# Designing an antibody Fv against a thioredoxin-like ferredoxin

The target was the thioredoxin-like [2Fe-2S] ferredoxin from the Bacteroidota/Chlorobiota group.

Target sequence: MSKKYELPSQVVCMCMGSKCRKYNKDYYKDLKDALKKSHLHHQVEILKTDCTGRCKFAPVVCFQPQNRWLIDFSEKEWQKNIQDLFEIKL

Starting antibody, numbered sequentially along each chain: VH: QVQLVQSGSELKKPGASVKVSCKASGYTFTYFSLNWVRQAPGQGLEWMGWIYTEDGEPTYAQGFTGRFVFSLDTSVSTAYLQISSLKAEDTAVYYCARLGPPDPDTGTSPLELAVWGQGTTVTVSS VL: DIQMTQSPSTLSASVGDRVTITCRASQSIADMLAWYQQKPGKAPKLLIYKASSLLSGVPSRFSGSGSGTEFTLTISSLQPDDFATYYCQQRFNLPRTFGQGTKLEIK

Predicted structure:
Amino acid sequence: MSKKYELPSQVVCMCMGSKCRKYNKDYYKDLKDALKKSHLHHQVEILKTDCTGRCKFAPVVCFQPQNRWLIDFSEKEWQKNIQDLFEIKL
Amino acid sequence: QVQLVQSGSELKKPGASVKVSCKASGYTFTYFSLNWVRQAPGQGLEWMGWIYTEDGEPTYAQGFTGRFVFSLDTSVSTAYLQISSLKAEDTAVYYCARLGPPDPDTGTSPLELAVWGQGTTVTVSS
Amino acid sequence: DIQMTQSPSTLSASVGDRVTITCRASQSIADMLAWYQQKPGKAPKLLIYKASSLLSGVPSRFSGSGSGTEFTLTISSLQPDDFATYYCQQRFNLPRTFGQGTKLEIK
């Protein structure tokens, strides 16, 4: 298959509902910038989602295909998961 | 361009310590973790963990949380693996590695270890 | 930990042969599999990532296929430079784990 048709190997779903966006707005920007810096932005896709119905657990993200969900997480926990999955620094 | 150059082979006795170096060049050292991989004689590759190069925080695979210490000297873009209380079973080649550099044609990096040091042989014998 | 099992452990073949090496994961790893070539005294060299994506500079006679738990590395027409040990490796979850290796030898 040509590289034009290459799909990402990882997906990060980030909830942008009103409670989640309070945190995830900055996390999204940080991740997007770090992926671009390391040239991983074609391998890792960020999908922004509407409210997932988990507002009392904000912020919410999930990582696919692993089906790893983070809820009510700290910035340190966020950074750790990104570093573990993608071996980059935020 | 992007290179990892390791220190030379070591011959040690049981109970001694060894410190292997991995000097990076051709990229911003603090942007990528450095992985350590072990290969015992006649055996396969075993991931030992990595170290975040900006703050020096290590992550160790299970089984490497005791006598193995990852560290850095960012002033010389160098990572270190120290093994204390050496045992005969620590005889192996030790590699440092990082995620691959961008493909010059596409600008995208593989999410896999494409840059490797040449390896450091540590031999532990009486 | 995700276990990676390669077969065969050793493969004897002649220049020009078509060679297939298999790798089986103990659980689904999607397409998050890499193939490495290693020659004696040398570091591993990445050949294929994402199960089937050939790294720039790797000869087109190398190909990879598979997803889930079953993967293959194929060399369509074996060349002298291809005699080496081959490892599969997953990064679906930590720790990264490698297959035990397949040594490809001259028949």

Every structure here, and every gain, loss or lack of effect, was computed rather than measured.

## 1. Heavy D55Y

Heavy D55Y was predicted to leave binding about the same and was not kept. Neither aspartate nor tyrosine at this CDR-H2 position touched the target consistently, so the ring apparently had nothing to rest on. Elsewhere, heavy Tyr31 picked up contact with target Lys89.

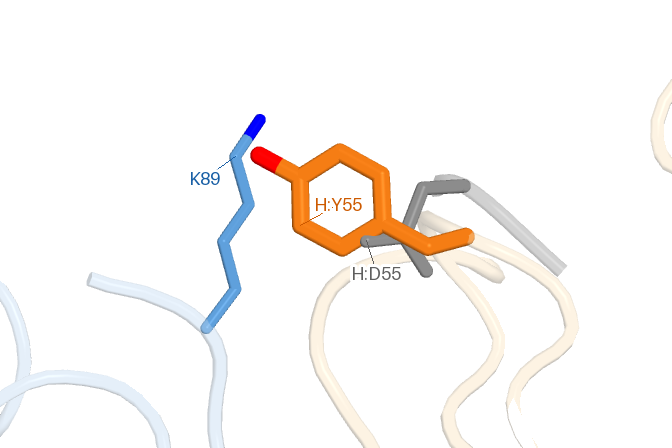
Heavy D55Y near target Lys89, with the old side chain gray, the new one orange and the target blue. Each close-up shows one of several predicted models, with close polar atoms joined by dashes; only those that persist from model to model count as bonds in the text.

## 2. Heavy Y52R

The heavy Y52R mutant was a comparable predicted binder and was set aside. In CDR-H2, arginine lay against target Gln83 as tyrosine had, suggesting that its long side chain could stand in for the ring. Heavy Ser33 also gained a hydrogen bond to that glutamine.

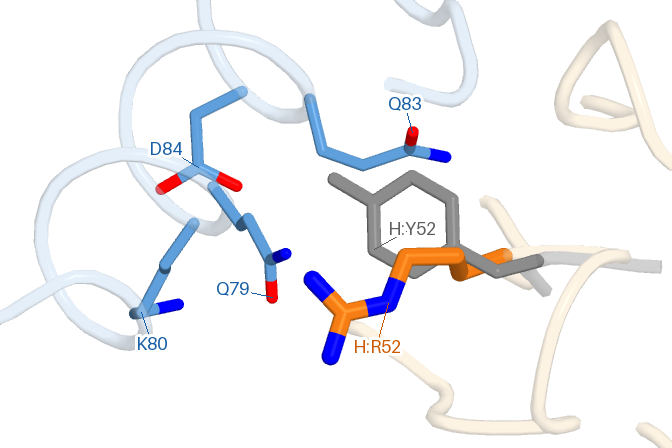
Heavy Y52R with target Gln79, Lys80, Gln83 and Asp84.

## 3. Heavy L111Q

Heavy L111Q made little difference to predicted binding and was dropped. The CDR-H3 leucine had packed against target Leu40 and Phe86; glutamine kept Leu40 and hydrogen-bonded to target Gln10. Heavy Ser109 and light Arg91 lost hydrogen bonds to the target backbone, which may have offset that gain.

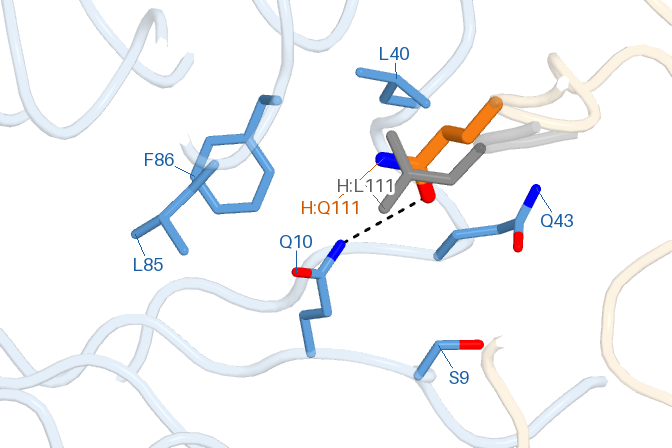
Heavy L111Q among target residues including Gln10, Leu40 and Phe86.

## 4. Heavy Y52K/P102T

Heavy Y52K/P102T was predicted to weaken binding greatly and was discarded. Heavy Tyr52 had rested on target Gln83, and Pro102 of CDR-H3 on target His39. The mutant could not be placed reliably on the target, leaving its contacts unknown, and neither change could be blamed individually.

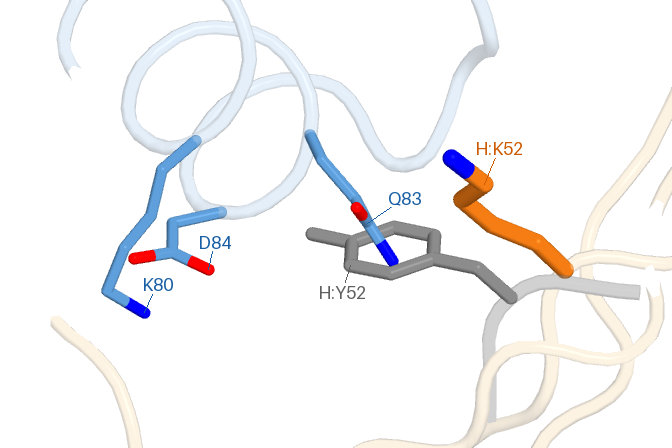
The heavy Y52K change with target Lys80, Gln83 and Asp84.

## 5. Heavy Y31W

With heavy Y31W, the antibody was predicted to bind about as well as before, so tyrosine stayed. In CDR-H1, tryptophan preserved the contact with target Lys37, reached target His39 and hydrogen-bonded through its backbone to target Ser38. The contacts did not explain why this broader footprint brought no benefit.

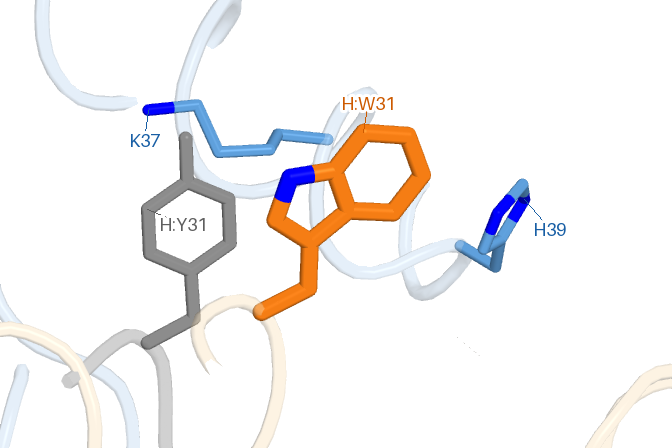
Heavy Y31W beside target Lys37 and His39.

## 6. Heavy L99R

Heavy L99R was predicted to be roughly neutral and was not adopted. The CDR-H3 leucine had leaned on target Glu87, whereas arginine met target Leu40 and hydrogen-bonded to the backbone of target Ser38. Heavy Ser109 lost its own bond to that backbone, so the change seemed to redistribute the interactions.

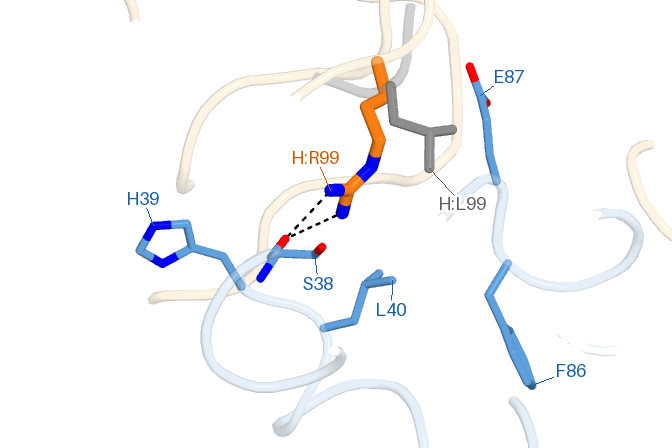
Heavy L99R with target Ser38, His39, Leu40, Phe86 and Glu87.

## 7. Heavy T30K/Y52D

The heavy T30K/Y52D mutant was a far poorer predicted binder and was rejected. Previously, Thr30 of CDR-H1 had only grazed target Lys89, while heavy Tyr52 lay against target Gln83. No dependable complex emerged, and this mutant alone could not separate the two changes.

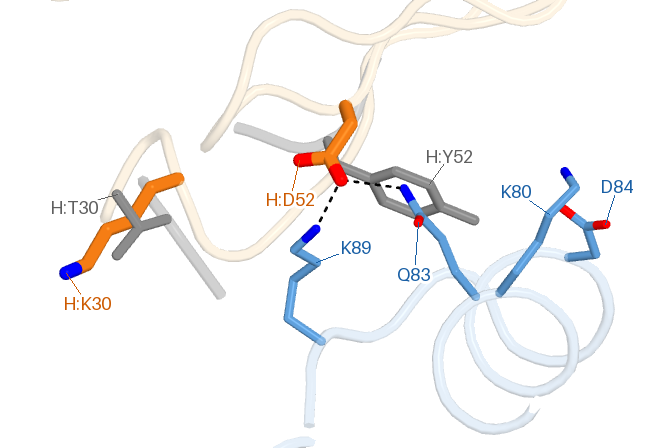
Heavy T30K/Y52D with target Lys80, Gln83, Asp84 and Lys89.

## 8. Heavy L99D

Heavy L99D was predicted to diminish binding sharply, so leucine remained. The mutant's binding geometry was uncertain, but leucine had sat directly against target Glu87. An aspartate there probably brought like charges together while removing nonpolar surface, which fit the tolerance of the longer, positive arginine.

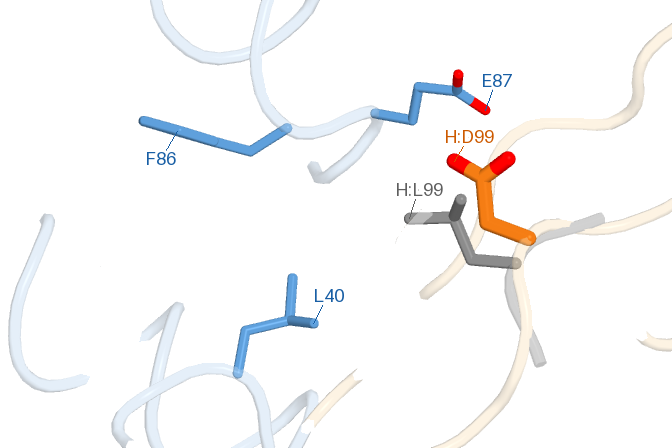
Heavy L99D laid onto the earlier design's pose, with target Leu40, Phe86 and Glu87.

## 9. Heavy L113P

Predicted binding held steady with heavy L113P, which was not retained. This CDR-H3 leucine had merely brushed target Glu87, and proline made no lasting contact. Light Arg96 gained a hydrogen bond to the backbone of target Asp84. The loop apparently accommodated proline's restricted backbone.

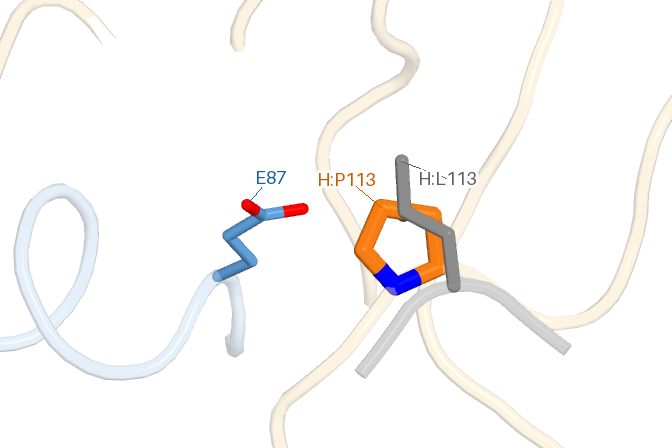
Heavy L113P near target Glu87.

## 10. Light R96H

Light R96H was predicted neither to strengthen nor to weaken binding appreciably, and was left out. The CDR-L3 arginine had formed a salt bridge with target Glu87, which histidine scarcely reached. Other partners of that glutamate, now joined by heavy Ser33, may have made the bridge dispensable.

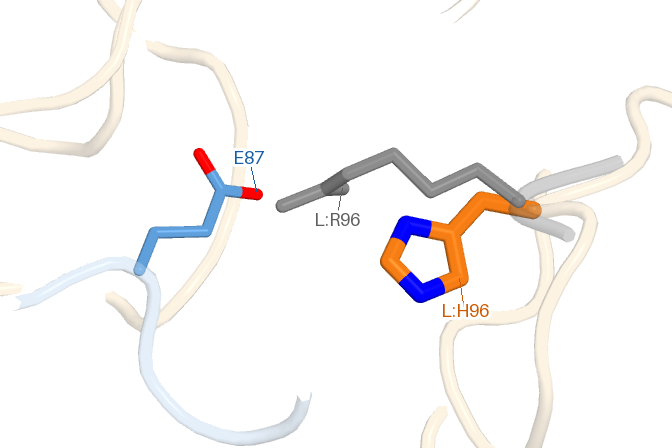
Light R96H beside target Glu87.

## 11. Light L94A

The light L94A mutant was predicted to bind much like the starting design and went no further. Alanine removed a marginal CDR-L3 contact with target Asp84, probably a small sacrifice. Light Arg96 gained a hydrogen bond to that residue's backbone, while light Arg91 lost its bond to the backbone of target Leu85.

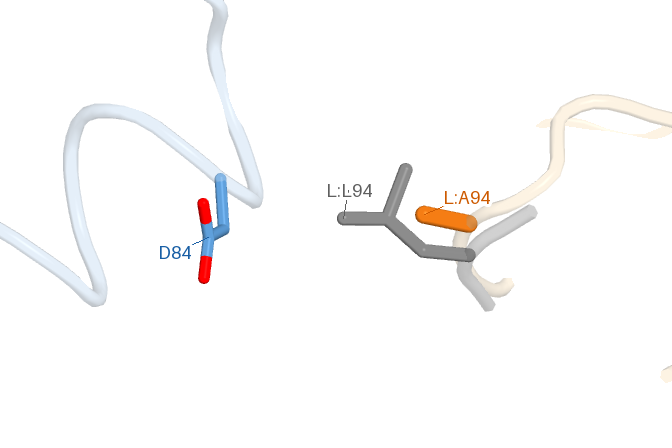
Light L94A near target Asp84.

## 12. Heavy Y52D

Alone, heavy Y52D was predicted to bind far worse and was discarded. This change was therefore sufficient for a loss like that of mutant 7. No trustworthy complex was obtained, but aspartate may have been too short to replace tyrosine against target Gln83, and repelled by nearby target Asp84.

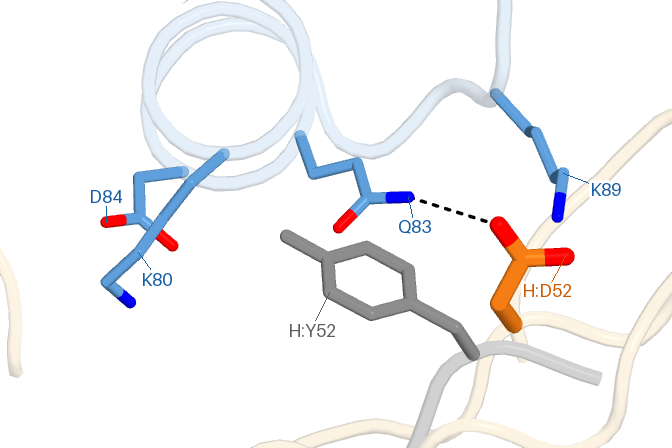
Heavy Y52D with target Lys80, Gln83, Asp84 and Lys89.

## 13. Heavy E54K

Heavy E54K left predicted binding essentially unchanged and was not carried forward. The CDR-H2 glutamate had touched target Lys89, whereas lysine found no regular partner. Light Asn93 gained a hydrogen bond to target Arg68. Tolerance of the charge reversal suggested that the original contact mattered little.

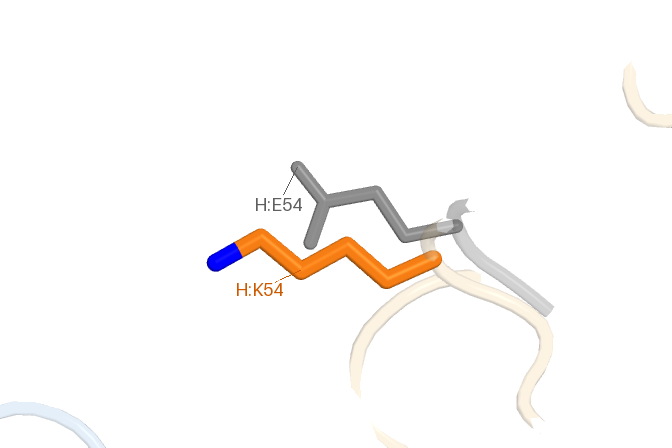
Heavy E54K, with the old binder laid onto the new pose and no target residue close enough to draw.

## 14. Heavy L99F

Heavy L99F gave a similar predicted binder, so the start remained the best design so far. Phenylalanine packed against target Glu87 as leucine had. Heavy Ser33 gained a hydrogen bond to that glutamate while light Arg96 lost its salt bridge to it, among other exchanges that apparently balanced out.

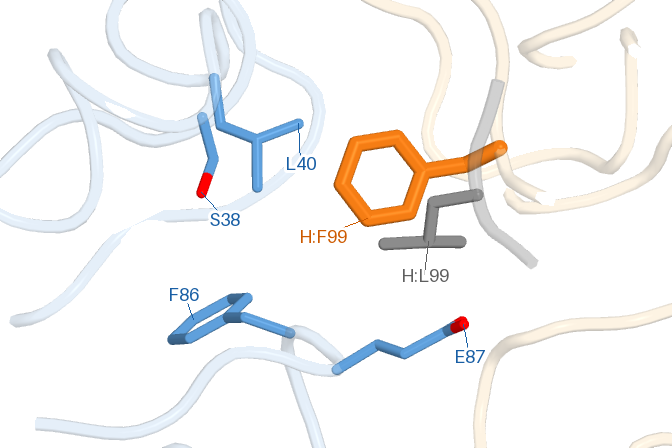
Heavy L99F with target Ser38, Leu40, Phe86 and Glu87.

## 15. Heavy Y52F

Heavy Y52F was predicted to strengthen binding, and the mutant became the best design so far. Tyrosine had packed only against target Gln83; phenylalanine also reached target Glu87, Ile88 and Lys89. Heavy Ser33 gained a hydrogen bond to target Glu87, although heavy Ser109 lost bonds to the backbone of target Ser38 and His39. Without a hydroxyl needing water or a polar partner, the ring may have settled more closely against the target.

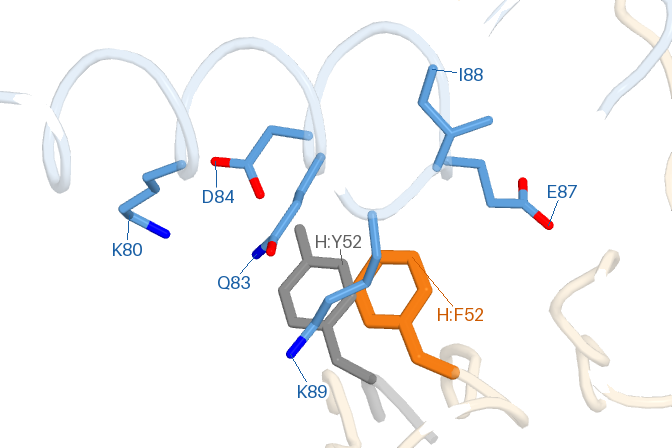
Heavy Y52F with target residues including Gln83, Glu87, Ile88 and Lys89.

## 16. Light M32L

Added to heavy Y52F, light M32L was predicted to boost binding further and was kept. The CDR-L1 methionine had contacted target Gln10 and Pro65; leucine held these and added target Ser9. Its branched, less flexible side chain plausibly fitted this patch with less freedom to lose on binding.

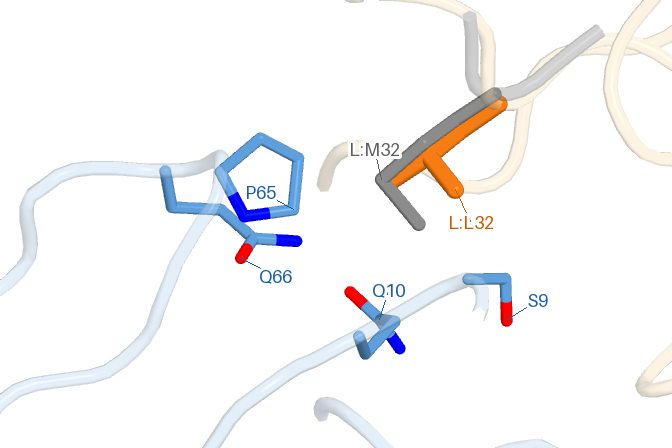
Light M32L with target Ser9, Gln10, Pro65 and Gln66.

## 17. Heavy D105G/L111G

Heavy D105G/L111G produced a better predicted binder than mutant 16, and both changes joined the best design so far. In CDR-H3, position 105 had no persistent target contact before or after. Heavy Leu111 had by then rested on target Gln10 and Leu40, whereas glycine only skimmed Leu40.

Light Arg91 gained a hydrogen bond to target Gln10, and heavy Ser109 lost one to the backbone of target His39. Removing leucine may have opened access to the glutamine, or the glycines may have relaxed the loop, but neither change was tested alone.

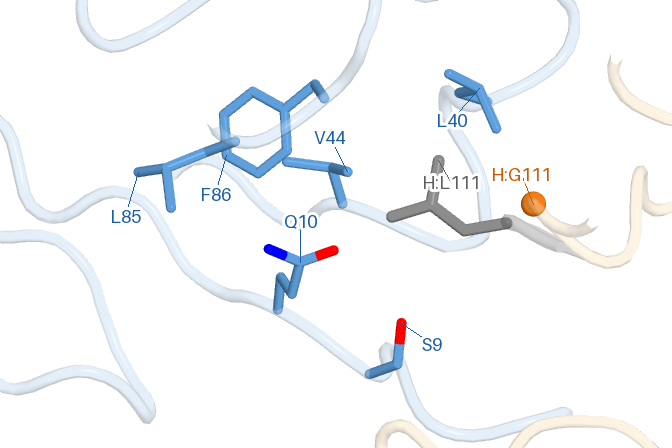
The heavy L111G change with target residues including Gln10, Leu40 and Phe86.

## 18. Light A30G

Light A30G was predicted to bind about as well as the best design so far and was not kept. Losing the CDR-L1 methyl group removed contact with target Pro65, and heavy Phe32 lost its packing against target Ser38 and His39. New hydrogen bonds, including light Asp31 to target Ser9, may have compensated.

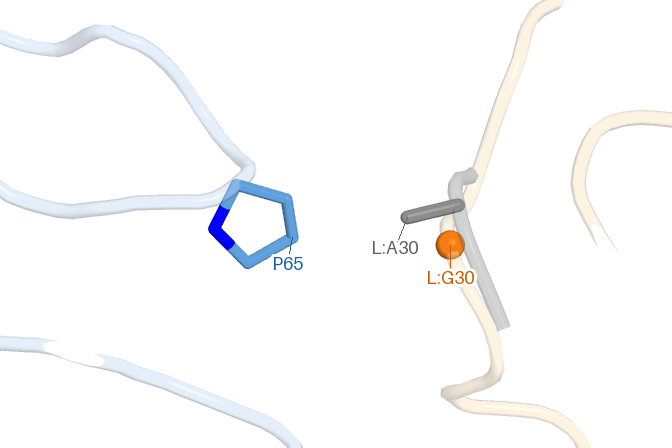
Light A30G beside target Pro65.

## The final design and what the target wanted

Mutant 17, carrying heavy Y52F/D105G/L111G and light M32L, was the best overall and was predicted to bind far better than the start.

Final sequence: VH: QVQLVQSGSELKKPGASVKVSCKASGYTFTYFSLNWVRQAPGQGLEWMGWIFTEDGEPTYAQGFTGRFVFSLDTSVSTAYLQISSLKAEDTAVYYCARLGPPDPGTGTSPGELAVWGQGTTVTVSS VL: DIQMTQSPSTLSASVGDRVTITCRASQSIADLLAWYQQKPGKAPKLLIYKASSLLSGVPSRFSGSGSGTEFTLTISSLQPDDFATYYCQQRFNLPRTFGQGTKLEIK

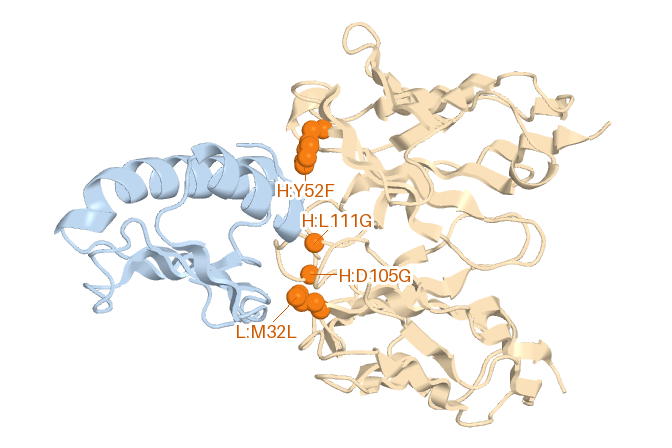
The final complex, with the target pale blue, the binder pale orange and side chains differing from the start as orange spheres.

The predictions favored an interface built around target Glu87, with hydrogen bonds from polar heavy Ser33 and Asn35 and packing from bulky heavy Trp50, Phe52 and Leu99. Heavy Phe32, Pro102 and Ser109 covered target His39, while nonpolar light Leu32 and Phe92 covered target Pro65. Salt bridges joined heavy Asp55 and Glu57 to target Lys89, and light Lys50 to target Glu6.

The clearest predicted preferences were phenylalanine at heavy 52 and leucine at light 32, with glycines at heavy 105 and 111 supported only as a pair. Heavy 99 accepted leucine, phenylalanine or arginine, and extra contacts did not reliably help. Above all, the predictions favored keeping aspartate out of heavy 52 and 99, near the target's acidic Asp84 and Glu87, and avoiding the heavy Y52K/P102T combination.